# Designing an antibody against ThiS

The target is the thiamine biosynthesis protein ThiS from Bacillota: MIKVNGLKIEFKHGMTVADALKSAGKSPDSMTLVVLDGKLLPCGQPYKDSLADGSEIRLLPIVSGG

The starting Fv, with heavy (HC) and light (LC) chains each numbered sequentially, is: VH: QVQLVESGGGVVQPGRSLRLSCAASGFTVSDYFMHWVRQTPDRGLEWVAIIFHNENIKFYADSVKGRFTISRDNYKNTLYLQMNSLRAEDTAVYFCARESEPGIIGEGLGYWGQGTLVTVSS VL: DIQMTQSPSTLSASVGDRVTITCRASQSIDDYLAWYQQKPGKAPKLLIYKASNLQTGVPSRFSGSGSGTEFTLTISGLQPDDFVTYYCLQAFYLATFGQGTKVEIK

Here is the predicted structure of the unmutated complex.
């Protein structure tokens, strides 16, 4: 299982952060920070970072409304 | 051994400014998400601000947004809180705090200073 | 913003008792919940992180549970040093503390 803002997504071998975000219906813009397993990912990149089973992703909007 | 030491607290009038310092030893400040937290007897603990590891990304509690600025000096290994337009409700003990692991956010504030008292009174 | 509500505000107990402190979040924070102990005149001390993980050096009589919006801290066999104040913290989005629970000797 993968989590995106607490939403559980089925883990598949070879799954990337981008794959998990798409499965969760999320399209982070330049005003959204992506945190993978507690670590901030570089902004403005395709999020091809590999996931492990049990990975957790949080999205932190830079502007209000969080 | 990790150590955080706050300084710069004192008694000031409303509308004035103060700068708090948090001298860090045993680790490199820029490797960690760093926080300020304040405390009063009647309101308890209140999170104030965060500065991201290795980034100049900052967030603030609504109660201080626009008045307080968190910053760091990597050369001095020191975290700062610039407090402008101080109000009576800003009276508190101010702590600096570090996340438990370098480059990790959300695992709790594992290390704290002993705090510095700020009193805003006419 | 995420609100954190702790209950009870004050708890009376005796040495050796088992006590439970509850923290409720206004929206799901998954398991991003920490528990702190604070002795008078001292900084808070991290006890539990990610809802159920015991911080290094913390006695095993402390345990945490919960996920989503409801969380508990349990102290099994209260010791004299445990009659102090406890706080929860959500760490899902930035940080918000609960208002605290004071544990007093009966």
């Amino acid at each position: 299982m993968i989590k995106v803002n607490g939403l559980k997504i089925e883990f598949k071998h070879g799954m990337t952060v981008a794959d998990a975000l798409k499965s969760a219906g999320k399209s982070p813009d330049s005003m959204t920070l992506v945190v993978l397993d507690g670590k901030l990912l570089p902004c403005g990149q395709p999020y091809k970072d590999s996931l492990a089973d049990g990975s957790e992703i949080r999205l932190l909007p830079i502007v209000s409304g969080g | 051994q990790v150590q955080l030491v706050e300084s710069g607290g004192g008694v000031v009038q409303p509308g004035r400014s103060l700068r708090l310092s948090c001298a860090a030893s045993g680790f490199t400040v820029s490797d960690y998400f760093m926080h300020w937290v304040r405390q009063t007897p009647d309101r308890g603990l209140e999170w104030v601000a965060i500065i991201f590891h290795n980034e100049n990304i900052k967030f603030y509690a609504d109660s201080v947004k626009g008045r307080f600025t968190i910053s760091r000096d990597n050369y001095k290994n020191t975290l700062y809180l610039q407090m402008n337009s101080l109000r009576a409700e800003d009276t508190a003990v101010y702590f600096c705090a570090r996340e438990s692991e370098p480059g990790i956010i959300g695992e709790g504030l594992g290390y704290w200073g002993q705090g510095t008292l700020v009193t805003v009174s006419s | 913003d995420i609100q954190m509500t702790q209950s009870p505000s004050t708890l009376s107990a005796s040495v050796g008792d088992r006590v439970t402190i509850t923290c409720r979040a206004s929206q799901s924070i998954d398991d991003y919940l920490a528990w702190y102990q604070q002795k008078p005149g001292k900084a808070p001390k991290l006890l539990i992180y990610k809802a159920s993980n015991l911080q290094t050096g913390v006695p095993s009589r402390f345990s945490g549970s919960g996920s989503g919006t409801e969380f508990t801290l349990t102290i099994s066999g209260l010791q004299p040093d445990d009659f102090v104040t406890y706080y929860c913290l959500q760490a899902f989005y930035l940080a918000t503390f609960g208002q605290g629970t004071k544990v007093e000797i009966k």

All structures and binding effects here are a prediction model's presumably reasonable guesses, not measurements.

## CDR-H3 and CDR-L1 around Arg58

Problem: HC Gly106 grazes target Arg58, while LC Tyr32 packs against that arginine and hydrogen-bonds to target Glu56. What does HC G106I with LC Y32F do?

Solution: A large loss is predicted, with no reliable pose, so the starting design remains the reference. The missing hydroxyl or the added bulk could be responsible.

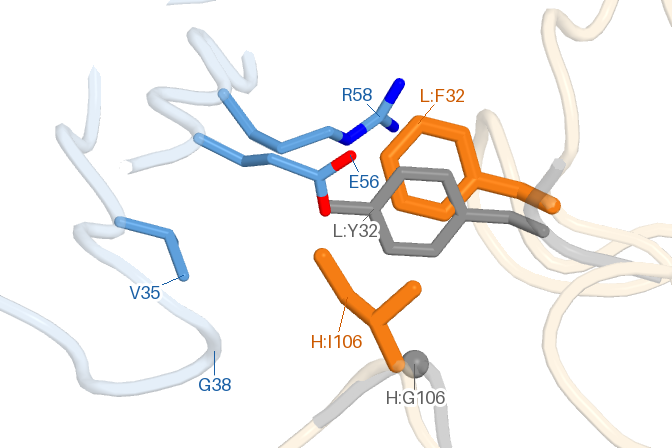
LC Y32F and HC G106I near target Glu56 and Arg58, with old side chains gray, new ones orange and target residues blue. Throughout, dashed lines are the polar contacts of just the one model drawn; some don't hold up in repeat predictions, and the text doesn't count them.

Problem: HC Ile105 hydrogen-bonds through backbone atoms to target Gly38 and Arg58. How does HC I105N compare?

Solution: It is expected to enhance affinity and becomes the reference. Asn105 keeps those bonds and adds a hydrogen bond to Arg58, probably because its amide can partner a guanidinium group as a hydrocarbon cannot.

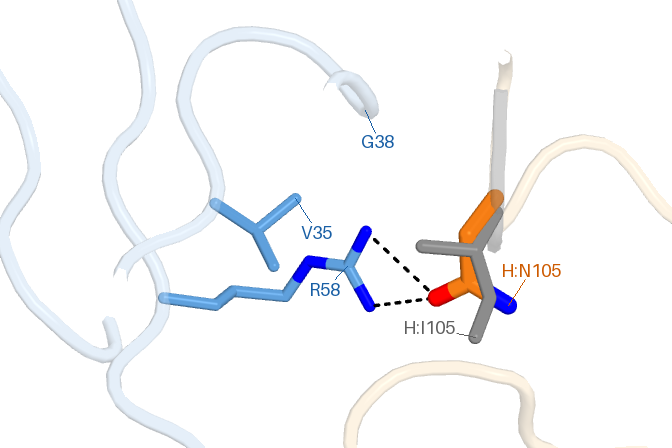
HC I105N with target Val35, Gly38 and Arg58.

## CDR-L3 and neighboring loops

Problem: HC Phe52 rests on target Leu33 and Leu40, and LC Tyr32 engages target Glu56 and Arg58. LC Phe92 packs against target Asn5 and Arg58, with a backbone hydrogen bond to the latter. What follows from HC F52L plus LC Y32Q/F92N?

Solution: The variant is far less likely to bind, by the model, and has no dependable pose. Aromatic rings disappear on both chains, so the cause cannot be localized.

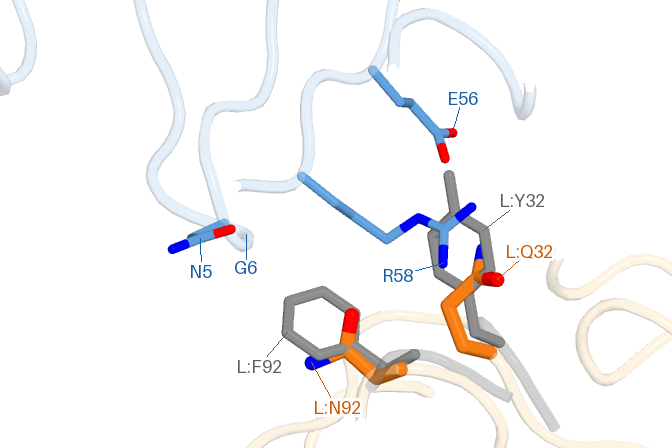
LC Y32Q/F92N, overlaid on the earlier pose, with target Asn5, Glu56 and Arg58.

Problem: LC Phe92 lies against target Asn5 and Arg58. What happens with LC F92M alone?

Solution: The predicted effect is strongly negative, and no convincing complex forms. Hydrophobicity seems insufficient here, perhaps because a flat ring supports the arginine better than a flexible chain does.

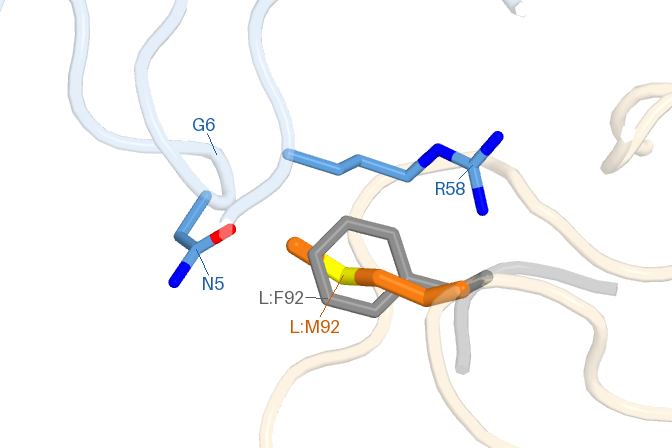
LC F92M with target Asn5, Gly6 and Arg58.

Problem: HC Phe33 brushes target Gly38, HC Ile104 packs against target Gly38 and Lys39, and LC Phe92 meets target Asn5 and Arg58. How does HC F33W/I104F with LC F92K fare?

Solution: It is predicted to bind much more weakly, with an unresolved pose. Trading the ring for a positive charge beside Arg58 may be enough, leaving the larger HC residues unjudged.

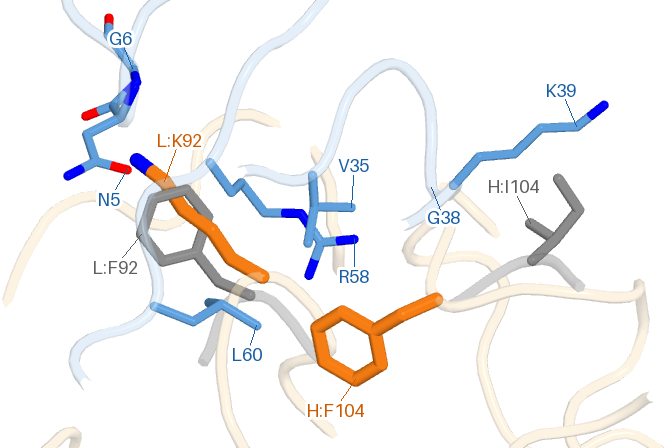
HC I104F and LC F92K, overlaid on the earlier pose, with target Gly38, Lys39 and Arg58.

Problem: HC Glu107 has no steady target contact, and LC Ala91 makes a backbone hydrogen bond to target Arg58. LC Tyr93 packs against target Leu60 and Pro61 and hydrogen-bonds to the proline's backbone. What about HC E107L with LC A91V/Y93F?

Solution: This trial gives a predicted gain, and all three replacements enter the reference. Leu107 still lacks steady contact, and Val91 keeps the backbone bond. Phe93 loses the hydrogen bond but keeps its packing and reaches target Ser64. The hydroxyl appears dispensable, though no single replacement can be credited.

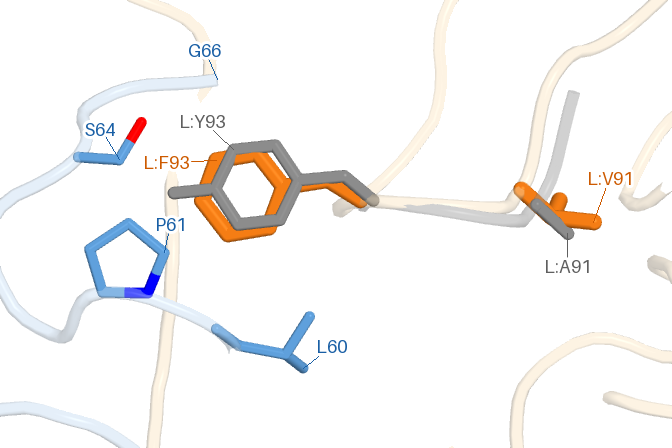
LC A91V/Y93F with target Leu60, Pro61 and Ser64.

Problem: In the new reference, LC Phe92 still packs against target Asn5 and Arg58. What does LC F92T do?

Solution: Affinity is expected to drop sharply, and the pose becomes uncertain. Short, branched threonine presumably lacks the ring's broad face, as methionine did.

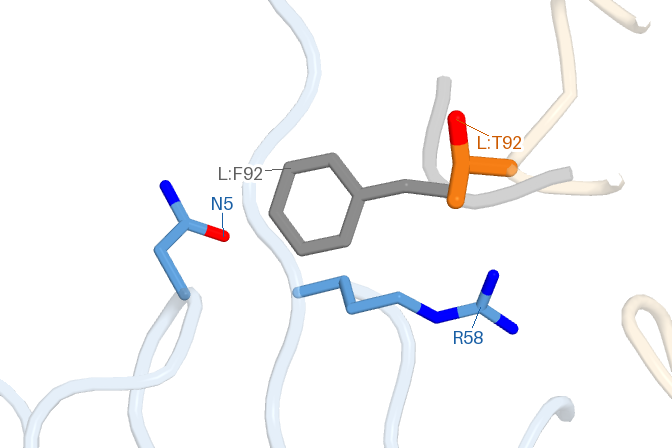
LC F92T with target Asn5 and Arg58.

Problem: LC Val91 and Phe92 make backbone hydrogen bonds to target Arg58, and Phe92 also packs there and on target Asn5. LC Phe93 covers target Leu60, Pro61 and Ser64. What comes of LC V91Y/F92E/F93M?

Solution: The model makes binding far less likely and offers no trustworthy pose. Glutamate could in principle pair with Arg58, but this combination again lacks the ring at 92, a plausible cause.

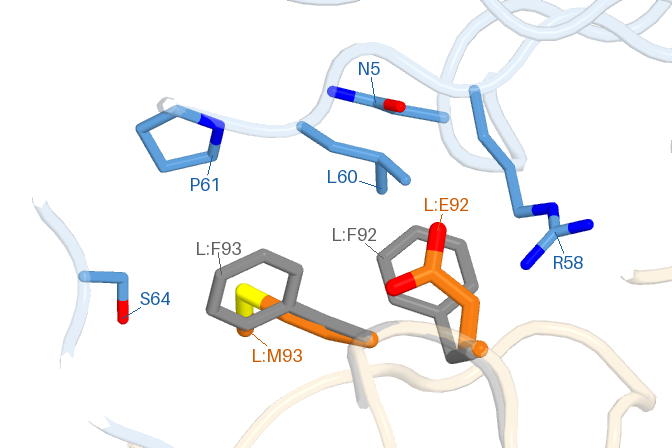
LC F92E/F93M, overlaid on the earlier pose, with target Arg58, Leu60 and Pro61.

## CDR-H2 and its partner loops

Problem: HC Ile57 contacts target Leu33, LC Tyr32 engages target Glu56 and Arg58, and LC Leu94 touches target Gly66. What is the effect of HC I57L with LC Y32R/L94I?

Solution: The predicted effect is very negative, without a credible pose. Two replacements are conservative, so suspicion falls on Arg32, which removes a ring and may repel Arg58.

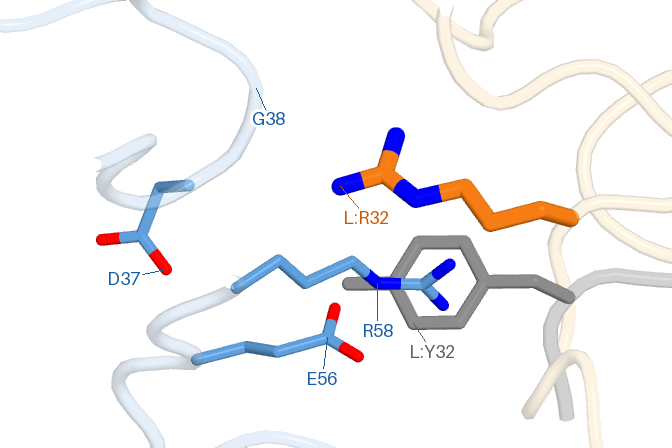
LC Y32R with target Asp37, Glu56 and Arg58.

Problem: HC Phe52 packs against target Leu33 and Leu40, HC Phe59 against target Leu33 and Ile62, and LC Phe93 against target Leu60, Pro61 and Ser64. How does HC F52M/F59L with LC F93M compare?

Solution: Predicted affinity is essentially unchanged, and the reference stays. Met52 retains Leu40, Leu59 retains Ile62 and Met93 retains Pro61, while the other contacts lapse. These nonpolar patches apparently accept hydrophobic side chains without rings.

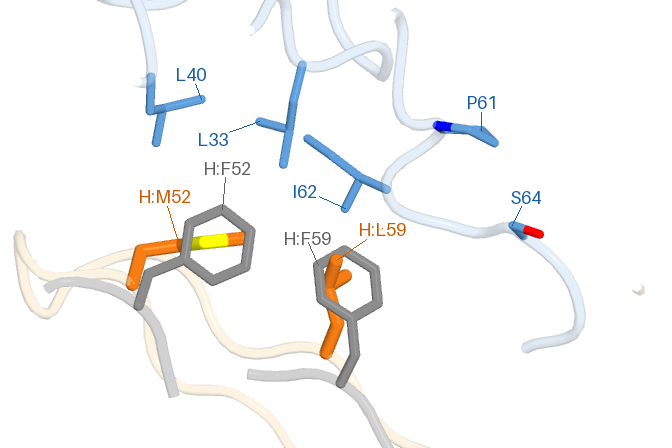
HC F52M/F59L with target Leu33, Leu40 and Ile62.

Problem: HC Gly106 skims target Arg58, LC Tyr32 contacts target Glu56 and Arg58, and LC Phe93 lies on target Leu60, Pro61 and Ser64. What does HC G106T with LC Y32K/F93Y bring?

Solution: It brings a large predicted loss and no settled pose. Tyr93 was present in earlier references, so crowding at HC 106 or the lysine beside Arg58 seems likelier to blame.

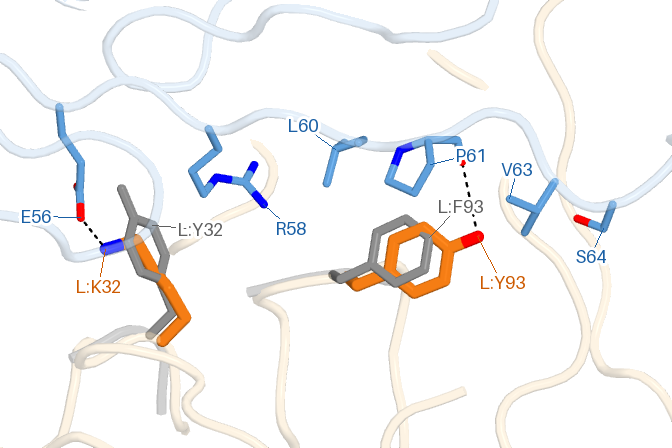
LC Y32K/F93Y with target Glu56, Arg58, Leu60 and Pro61.

Problem: Neither HC His53 nor HC Gly110 touches the target consistently. What happens with HC H53D/G110A?

Solution: The variant is predicted to bind more tightly and becomes the reference. Neither new residue makes a steady target contact, so the contacts do not explain the gain.

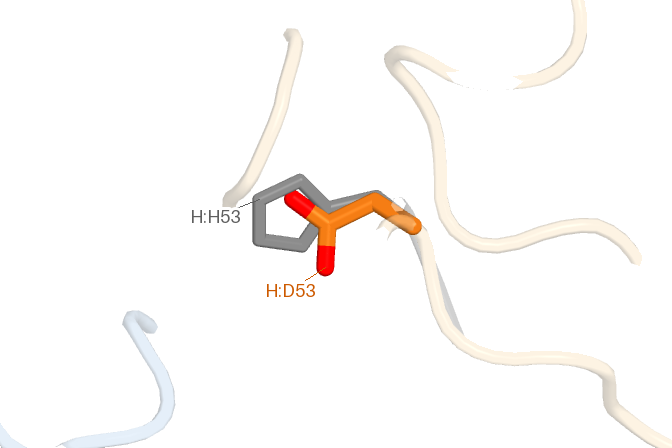
HC H53D, with no target residue close enough to draw.

Problem: HC Ile57 now only brushes target Leu33 and Leu40. LC Asp30 packs against target Lys3 and Gly6 and forms a salt bridge with the lysine, but sits near the like-charged target Glu56. How does HC I57R with LC D30P fare?

Solution: The pair is expected to reduce affinity greatly. Arg57 packs against both leucines, while Pro30 merely grazes target Asn5 and Gly6. The lost salt bridge may be responsible, though a charge beside the leucines could also hurt.

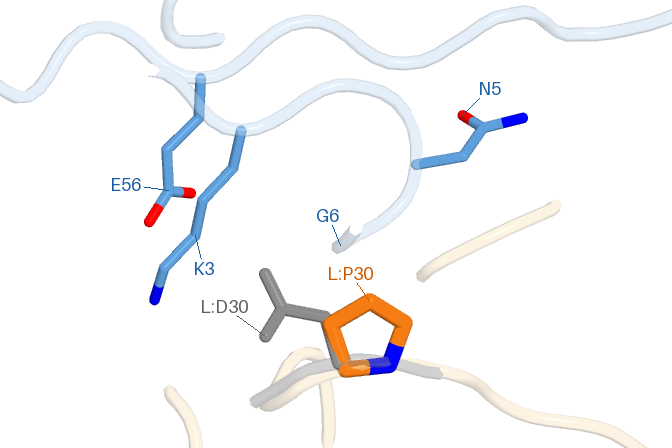
LC D30P with target Lys3, Asn5, Gly6 and Glu56.

Problem: HC Phe52 sits on target Leu33 and Leu40, and LC Tyr32 on target Arg58, with its hydrogen bond to Glu56. What follows from HC F52W with LC Y32P?

Solution: Binding is far less likely, by the model, and no firm pose emerges. Proline removes the tyrosine's ring and hydroxyl and may distort the loop, but tryptophan could also be too large.

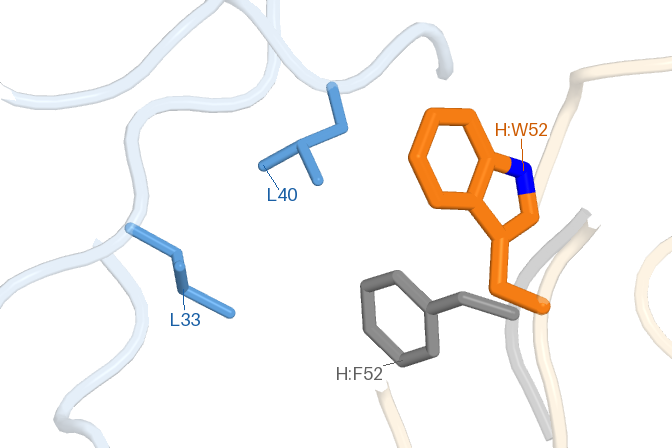
HC F52W, overlaid on the earlier pose, with target Leu33 and Leu40.

## Loops around the rim

Problem: HC Asn54 has no stable target contact, and HC Gly103 lightly touches target Gly38 and Lys39. What does HC N54V/G103E do?

Solution: Much weaker binding is predicted, with no reliable pose. The contacts explain little, although asparagine and glycine can adopt turn conformations that other residues resist.

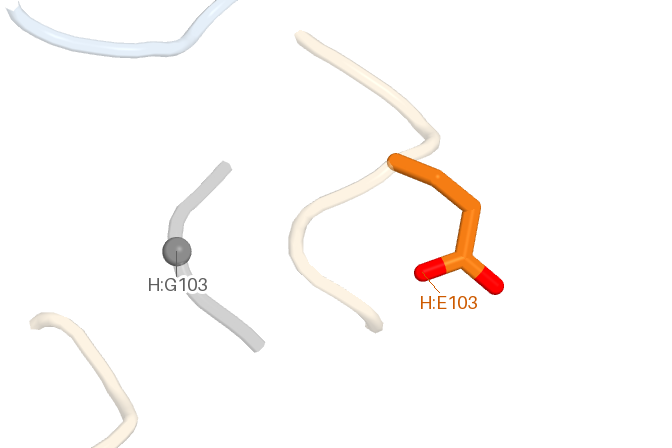
HC G103E, overlaid on the earlier pose, with no target residue close enough to draw.

Problem: HC Phe52 packs against target Leu33 and Leu40, HC Glu55 grazes Leu40, and HC Lys58 has no steady contact. How does HC F52T/E55D/K58F compare?

Solution: The predicted effect is negative, so the reference stands. Thr52 and Asp55 pack against Leu40, Phe58 makes no steady contact, and position 52 loses Leu33. Met52 lost that contact too without an overall penalty, so threonine's smaller, more polar side chain or the other replacements may matter more.

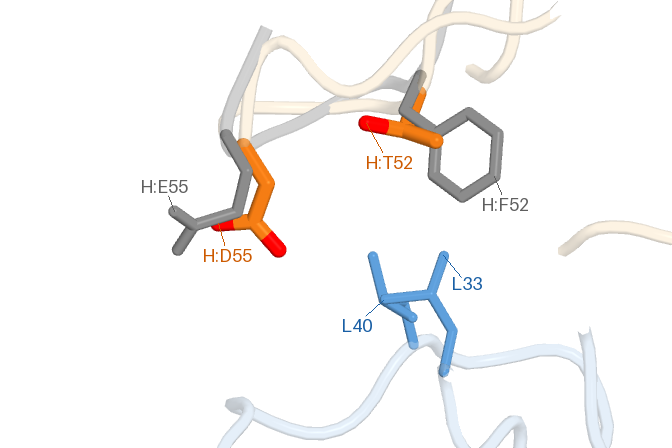
HC F52T/E55D with target Leu33 and Leu40.

Problem: HC Pro102 lacks steady target contact, and LC Phe93 packs against target Leu60 and Pro61. What about HC P102A with LC F93E?

Solution: The predicted effect is about neutral, and neither replacement is kept. Ala102 makes no steady contact, and Glu93 retains only Leu60. Position 93 seems permissive, perhaps because a charged tip can reach solvent.

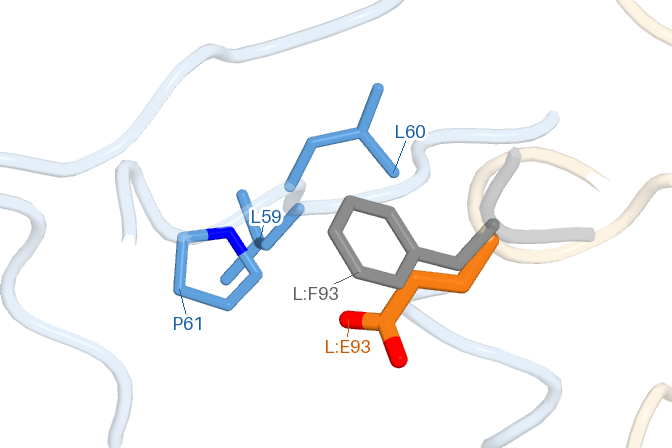
LC F93E with target Leu59, Leu60 and Pro61.

Problem: LC Lys50 forms a salt bridge with target Glu56. What happens with LC K50Y?

Solution: A large loss is predicted, and the model cannot place the antibody confidently. With LC Asp30 and Asp31 both near Glu56, the lysine probably offsets a cluster of negative charge, which tyrosine cannot do.

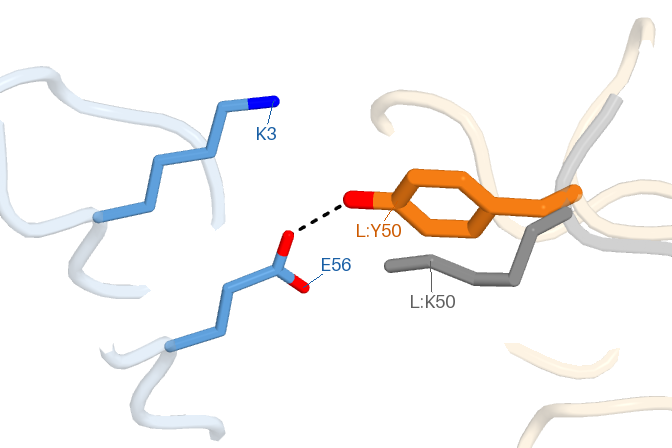
LC K50Y with target Lys3 and Glu56.

## What ThiS wants from a binder

The best design carries HC H53D/I105N/E107L/G110A and LC A91V/Y93F. It is predicted to bind far more tightly than the start, with a moderately confident interface.

Its sequence is: VH: QVQLVESGGGVVQPGRSLRLSCAASGFTVSDYFMHWVRQTPDRGLEWVAIIFDNENIKFYADSVKGRFTISRDNYKNTLYLQMNSLRAEDTAVYFCARESEPGINGLGLAYWGQGTLVTVSS VL: DIQMTQSPSTLSASVGDRVTITCRASQSIDDYLAWYQQKPGKAPKLLIYKASNLQTGVPSRFSGSGSGTEFTLTISGLQPDDFVTYYCLQVFFLATFGQGTKVEIK

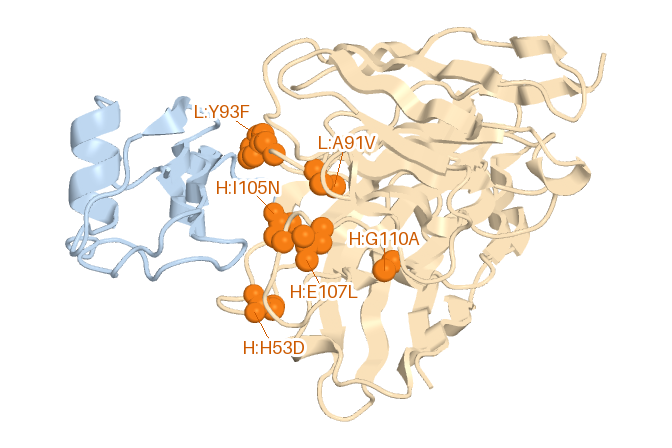
The final complex, with the target pale blue, the binder pale orange and side chains that differ from the start as orange spheres.

The predictions favor a binder organized around target Arg58, with an aromatic ring at LC 92, a hydrogen-bonding asparagine at HC 105 and backbone bonds from both CDR3 loops. They also favor LC Tyr32, though it was never replaced alone. Target Glu56 is best met by a positive charge at LC 50, and target Lys3 probably by an acid at LC 30.

The nonpolar surface of target Leu33, Leu40, Leu60, Pro61 and Ile62 looks more forgiving. Aromatic or aliphatic residues serve at HC 52 and 59, and LC 93 accepts even glutamate.

The clearest things to avoid are removing the LC Phe92 ring and breaking the LC Lys50 salt bridge. On evidence from combined replacements only, the predictions also disfavor new positive charges beside target Arg58 and larger residues at HC Gly103 or Gly106.